Q: The target is an enamine/imine deaminase from Alphaproteobacteria: MSDITRIATGQRMSQAVVHGSTIYLAGQVGTPGTSVTEQTQEILDKVDSLLEQTGSDKTRILSATIWMASMDDFADMNAVWDAWVPEGHAPARATGESALATPKHLVEVIIIAAKA

The starting binder is an antibody Fv: VH: QVQLQQPGAELVRPGASVKLSCKASGYDFTVYGMNWFKQRPDQGLEWIGRIDNFFIYPHYNQKFKDKAILTVDRSSSTAYMQLSSLTSEDSAVYYCTRVDEDDDGSFLLRYWGQGTSVTVSS VL: DVVMTQTPLSLPVSLGDQASISCRSSQTLRDRYGLDYLHWYLQKPGQSPKLLIYKVSNRYSGVPDRFSGSGSGTDFTLKISRVEAEDLGVYFCSQDLQAPLTFGGGTKLEIK

Predicted starting complex, target first:
């Protein structure tokens, strides 16, 4: 039988899916209407929560994809990211500009991680 | 049918604390968040904050961050707001509303509790 | 914080009159895609507020077509083409482009 575990499964998506030793997080967003700094901090707190729930932590992130509504916010996002990322354990990160699901979402983070 | 059930009234003394409840039914409590609002007589509505019921992640209006604490009990589908160090300025009707977000990120306030009237008096 | 200013504070009318309520914001409510995050609520006596119009001009389910909203940026208007007794109460505008969510002070629609 499948060894797939799903966390917080709705009609359209799960917040996390675990297959074998690999964890796939749904794209995380913050509260629309808050600043990019606030949205990024909320996102990273949510990532920490989901990694903990799936038996992992931020030192075990493999891949991080970051979508920005505007690259004008890149420095402000990085200030939050750089304070959060553990020394020596930065993931393979890609960042680019993209329209997000709503106009008030400024940043979205997509994480793949290894189970501990 | 979505329902948000709040107690009708609380009479409390100055300096005390009160914990207001909002019991949800008719939907999956963890899929939506909860807003809290204050309404005093002759004054408009003030947003106190919201809480994400899955992550239990509160956002506060800065004005209320030292007054209110938002929590949830997922097992009873109940959101709570604790108000501390009560003064006459805290006498108001307090509403919970479900966080309903449409596709463009608007916080539409479709479902409201009936409100709890808090009276702070000696 | 975005300050929302409503005028008038009280609006006495006769049944069948047209009513007009103004709402101004201290900064634009328009996002970079041209959407305005301005909503209208009605609170009838003894009741919770109820959503009336969202995103300036969209009537919520069950709201009669005598209600219409207009405006953009910082200046918005709610109109009632023919006031009925069930329309009495306090009208609030609100914005949710930026946290904290903020409301106007309300306009009481009442019979002369």
């Amino acid at each position: 039988m499948s060894d797939i575990t799903r966390i917080a499964t709705g009609q359209r998506m799960s917040q996390a899916v675990v297959h074998g030793s690999t964890i796939y997080l749904a794209g995380q967003v913050g509260t629309p209407g808050t600043s990019v700094t606030e949205q990024t901090q909320e996102i990273l707190d949510k990532v920490d929560s989901l990694l903990e729930q799936t038996g992992s932590d931020k030192t075990r992130i493999l891949s991080a994809t970051i979508w920005m509504a505007s690259m004008d916010d890149f420095a402000d996002m990085n200030a939050v990211w750089d304070a959060w990322v553990p020394e020596g354990h930065a993931p393979a990160r890609a960042t680019g500009e993209s329209a997000l699901a709503t106009p008030k979402h400024l940043v979205e983070v997509i994480i793949i991680a290894a189970k501990a | 049918q979505v329902q948000l059930q709040q107690p009708g009234a609380e009479l409390v003394r100055p300096g005390a604390s009160v914990k207001l409840s909002c019991k949800a039914s008719g939907y999956d409590f963890t899929v939506y968040g909860m807003n809290w609002f204050k309404q005093r007589p002759d004054q408009g509505l003030e947003w106190i904050g919201r809480i994400d019921n899955f992550f239990i992640y509160p956002h506060y209006n800065q004005k209320f961050k030292d007054k209110a604490i938002l929590t949830v009990d997922r097992s009873s589908s109940t959101a709570y707001m604790q108000l501390s160090s009560l003064t006459s300025e805290d006498s108001a009707v307090y509403y919970c509303t479900r966080v309903d977000e449409d596709d463009d990120g608007s916080f539409l306030l479709r479902y409201w509790g009936q409100g709890t009237s808090v009276t702070v008096s000696s | 914080d975005v300050v929302m200013t409503q005028t008038p504070l009280s609006l006495p009318v006769s049944l069948g009159d047209q009513a007009s309520i103004s709402c101004r914001s201290s900064q634009t409510l328009r996002d970079r895609y041209g959407l305005d995050y301005l909503h209208w609520y009605l609170q009838k006596p003894g009741q919770s507020p109820k959503l009336l119009i969202y995103k300036v001009s969209n009537r919520y389910s069950g709201v009669p077509d005598r209600f219409s909203g207009s405006g953009s940026g910082t200046d918005f208007t709610l109109k009632i083409s023919r006031v009925e007794a069930e329309d009495l109460g306090v009208y609030f505008c609100s914005q949710d482009l930026q946290a904290p969510l903020t409301f106007g002070g309300g306009t009481k629609l009442e019979i002369k």

How does it sit?

A: Structures and outcomes here are all computed predictions, with no binding measured. Numbering runs sequentially along the heavy (HC) and light (LC) chains. HC F54, F55 and Y57 lie along the target helix spanning E42 to L50. HC E101 and F107 meet target loop residue P32, while LC Y37, D96 and L97 surround target K104.

Q: Does HC R50K with LC A99Q help, hinder or neither?

A: Neither, in the prediction. HC K50 adds a hydrogen bond to target T31 and LC Q99 reaches target T34, but LC D96 loses its salt bridge to target K104, perhaps offsetting the gains. The start remains the baseline.

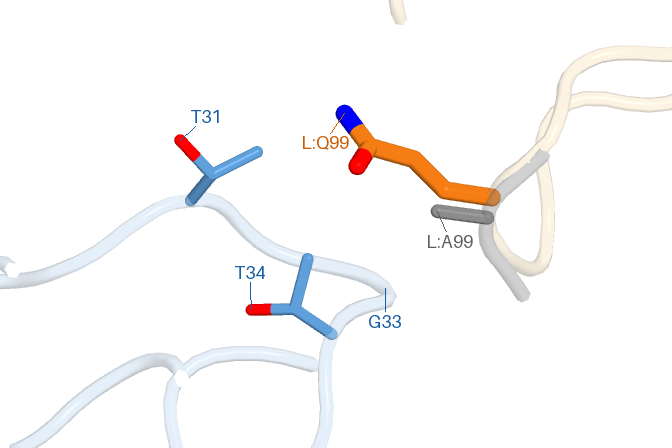
LC A99Q near target T31, G33 and T34, with the old side chain gray, the new orange and target residues blue. Here and below, any dashes link polar atoms that lie close in one sampled model; some don't hold up in repeat predictions, and the text doesn't count them.

Q: With HC F55R and LC D31E, would binding suffer?

A: Yes, severely, the prediction says. HC F55 lies against target Q15, K46, S49 and L50, and LC D31 against target P103. The variant cannot be placed reliably, but arginine beside target K46 plausibly brings repulsion.

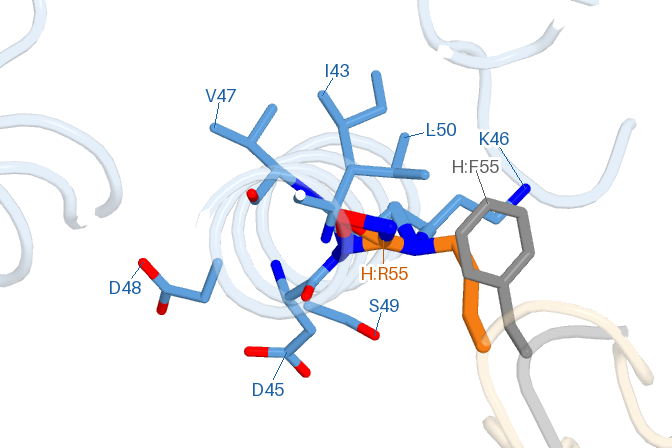
HC F55R near target D45, K46, S49 and L50.

Q: Does HC F54Y with LC Y33F improve affinity?

A: No, predicted affinity is steady, so neither is kept. HC Y54 still touches target A8, trading contact with L50 for a hydrogen bond to Q53. LC F33 meets target P103 as tyrosine did, suggesting the hydroxyl is dispensable.

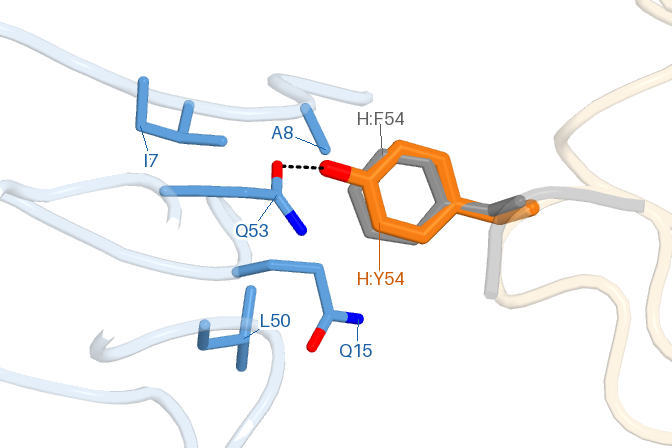
HC F54Y near target A8, L50 and Q53.

Q: What is the verdict on HC F54S/F55L/F107Y with LC Y37R?

A: A large predicted hindrance, with no dependable pose. Two rings facing target L50 disappear, the ring on target P32 gains a hydroxyl, and arginine replaces a tyrosine beside positively charged target K104. Lost packing and repulsion could both contribute.

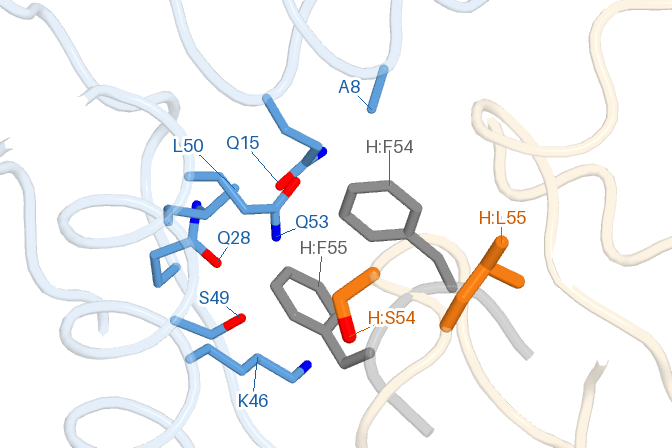
HC F54S/F55L near target A8, K46 and L50.

Q: Would HC Y57H with LC R32Y weaken binding?

A: Yes, predicted binding drops sharply, and the pose is uncertain. HC Y57 rests on target E42 and hydrogen-bonds to D45, which shorter histidine may not reach. LC R32 only grazes the target, but its mutation could share the blame.

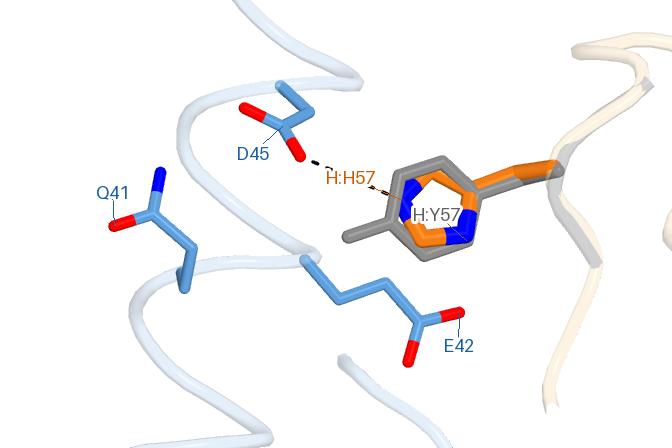
HC Y57H near target Q41, E42 and D45.

Q: Does LC L97M/A99L raise affinity?

A: Yes, predicted affinity improves, making this the baseline. LC L99 keeps the backbone hydrogen bond to target G33 and adds packing on T34, perhaps suiting threonine's methyl group. Glutamine also reached T34, though, in a variant that gained nothing. LC M97 loosens against target K104, the LC D96 salt bridge goes, and HC R50 eases off target T31, so the contacts explain little.

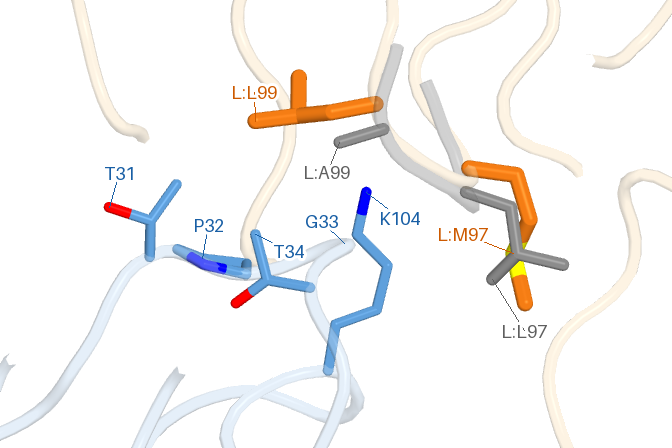
LC L97M/A99L near target G33, T34 and K104.

Q: Is HC V31D/D103E a help, a hindrance or neither?

A: A predicted help, and both are carried forward. HC position 31 has no consistent target contact before or after, and HC E103 brushes target A101 and T102 as aspartate did. The contacts leave this gain unexplained.

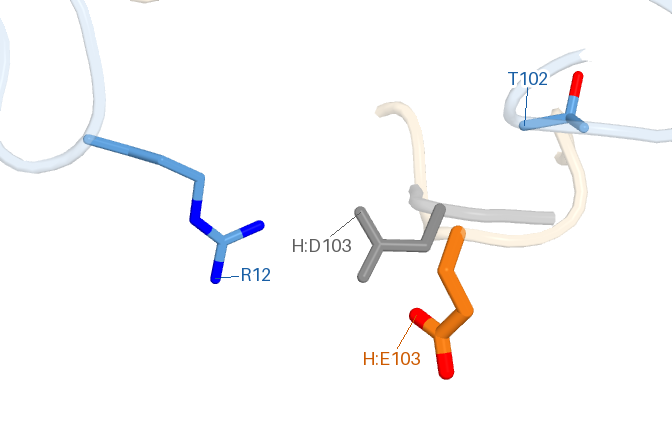
HC D103E near target R12 and T102.

Q: If HC F54Y/E101Y/F107D and LC Y33H were made, would binding suffer?

A: No, it is predicted to improve, and this becomes the baseline. HC Y101 takes over glutamate's contact with target P32, while HC D107 gives up phenylalanine's. Aromatic rings pack well on proline, which may also suit LC H33 on target P103. HC Y54 again bonds to target Q53, and the LC D96 salt bridge returns, though LC D31 and Q98 lose packing. No single mutation can take the credit.

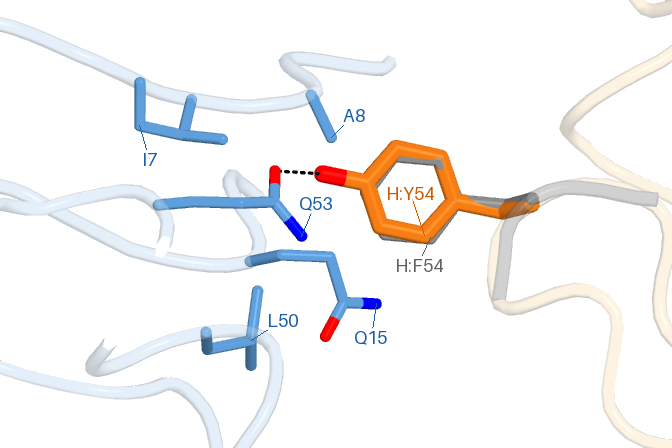
HC F54Y near target A8, L50 and Q53.

Q: Does HC Y54S/F55Y/E103A with LC D31S improve affinity?

A: No, predicted affinity drops. HC S54 loses target A8 and Q53. HC Y55 bonds to the backbone of target D45 and K46 but leaves Q15 and L50. The other two positions remain marginal, so lost packing is the likelier cause.

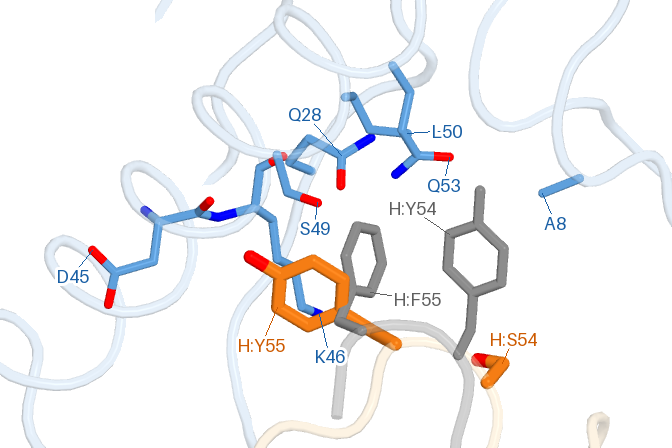
HC Y54S/F55Y near target A8, K46, L50 and Q53.

Q: And the verdict on HC F55N with LC D96Y?

A: A major hindrance, as modelled. Small, polar HC N55 retains only target K46. LC Y96 abandons target K104 for P32, while HC Y54 and G105 lose their hydrogen bonds. New links from HC D52 to target K46 and LC M97 to target K104 apparently cannot compensate.

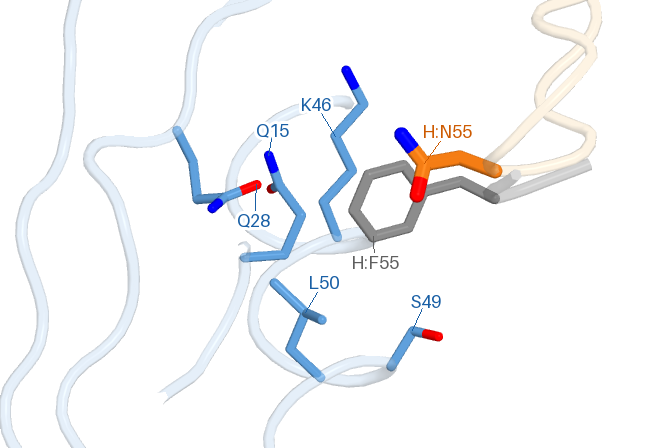
HC F55N near target Q15, K46, S49 and L50.

Q: Would binding suffer with HC Y57F/H59Y/Y101A/D104N?

A: Yes, it is predicted to weaken. HC F57 lacks the hydroxyl that bonded to target D45, and HC A101 no longer reaches target P32. HC Y59 swaps target T31 and a hydrogen bond to E42 for T34 and one to E38. HC N104 stays peripheral. Any of the first three could be responsible.

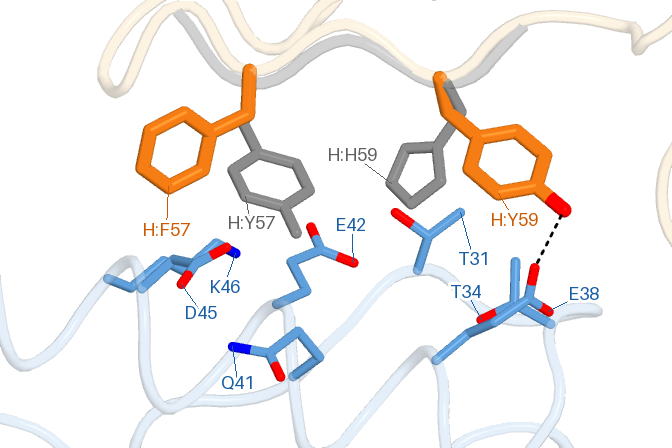
HC Y57F/H59Y near target T31, E38, E42 and D45.

Q: Does HC G105E/S106T strengthen binding?

A: No, computed affinity falls. HC E105 keeps the backbone bond to target K104 and adds contact with P32, T102 and H105, while HC position 106 still just skims target K104. The contacts show no cause; perhaps the loop needs glycine's flexibility.

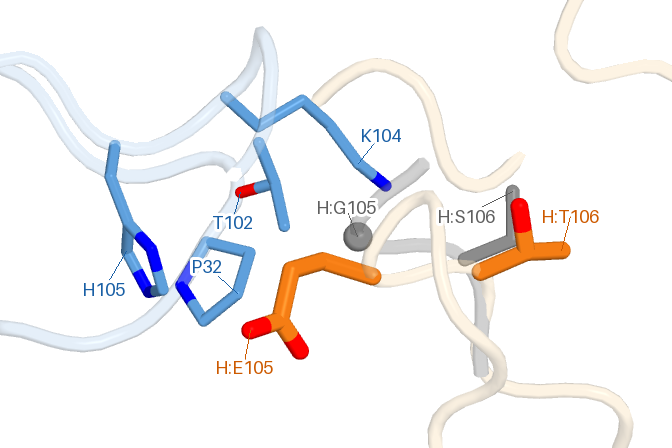
HC G105E/S106T near target P32, T102, K104 and H105.

Q: Help, hindrance or neither for HC F55E/Y57R/H59N with LC M97D?

A: A large predicted hindrance. HC R57 and LC D97 form salt bridges with target D45 and K104 respectively, and HC N59 bonds to target T31 instead of E42. But HC E55 loses phenylalanine's whole patch, and hydrogen bonds from HC Y54, HC G105 and LC D96 vanish. Charge pairing seems a poor substitute.

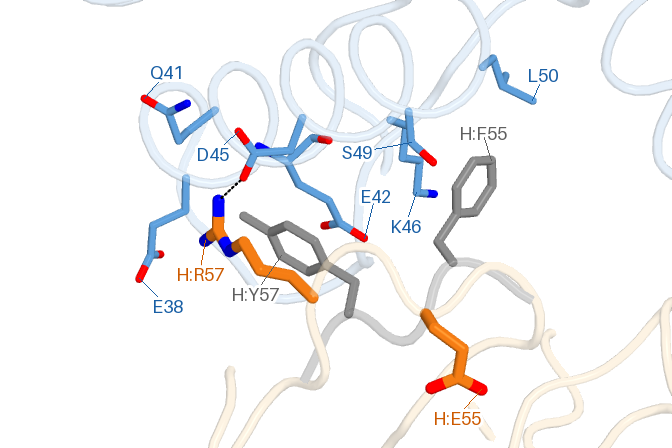
HC F55E/Y57R near target E42, D45, K46 and L50.

Q: Would HC R50E/D52L/Y57R/D102R hurt binding?

A: Yes, heavily, in the prediction. HC R57 stays on target E42 and D45, forming a salt bridge with D45, and the other positions make only glancing contacts before and after. The cause is unclear, though HC L52 removes a negative charge near target K46.

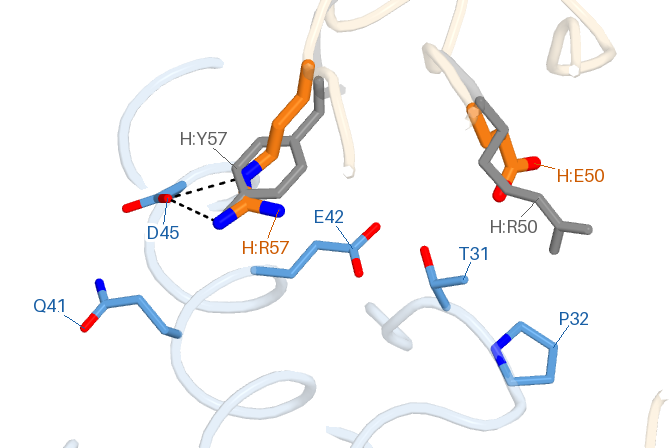
HC R50E/Y57R near target T31, E42 and D45.

Q: Which design is best overall?

A: The one carrying HC V31D/F54Y/E101Y/D103E/F107D and LC Y33H/L97M/A99L, predicted to bind far better than the start, with a confidently modelled interface: VH: QVQLQQPGAELVRPGASVKLSCKASGYDFTDYGMNWFKQRPDQGLEWIGRIDNYFIYPHYNQKFKDKAILTVDRSSSTAYMQLSSLTSEDSAVYYCTRVDYDEDGSDLLRYWGQGTSVTVSS VL: DVVMTQTPLSLPVSLGDQASISCRSSQTLRDRHGLDYLHWYLQKPGQSPKLLIYKVSNRYSGVPDRFSGSGSGTDFTLKISRVEAEDLGVYFCSQDMQLPLTFGGGTKLEIK

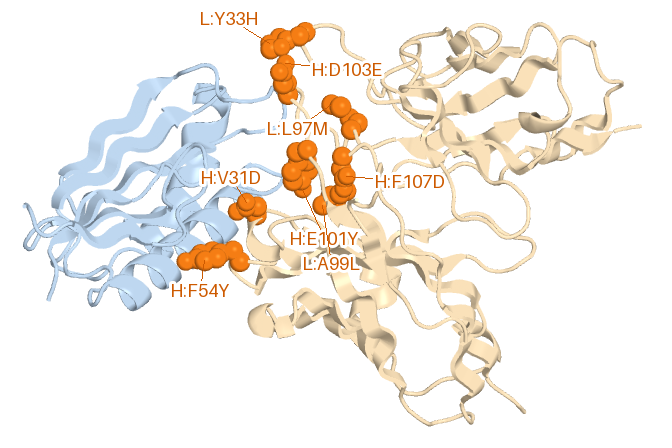
The final complex, with the target pale blue, the binder pale orange and side chains differing from the start as orange spheres.

Q: What does this target want from a binder?

A: Along the target helix, the predictions favor aromatics: phenylalanine or tyrosine at HC 54, phenylalanine at HC 55 against target K46 and L50, tyrosine at HC 57 bonding to target D45, and histidine at HC 59 near target E42. On the loops, they favor rings at HC 101 and LC 33 against target P32 and P103, and leucine at LC 99 beside target T34. Target K104 suits LC Y37, acidic LC D96 and the backbone of HC G105.

They disfavor shrinking these rings or trading them for charges. Every variant replacing HC F55 or Y57 fares worse, although each carries other mutations too, so these preferences remain inferences.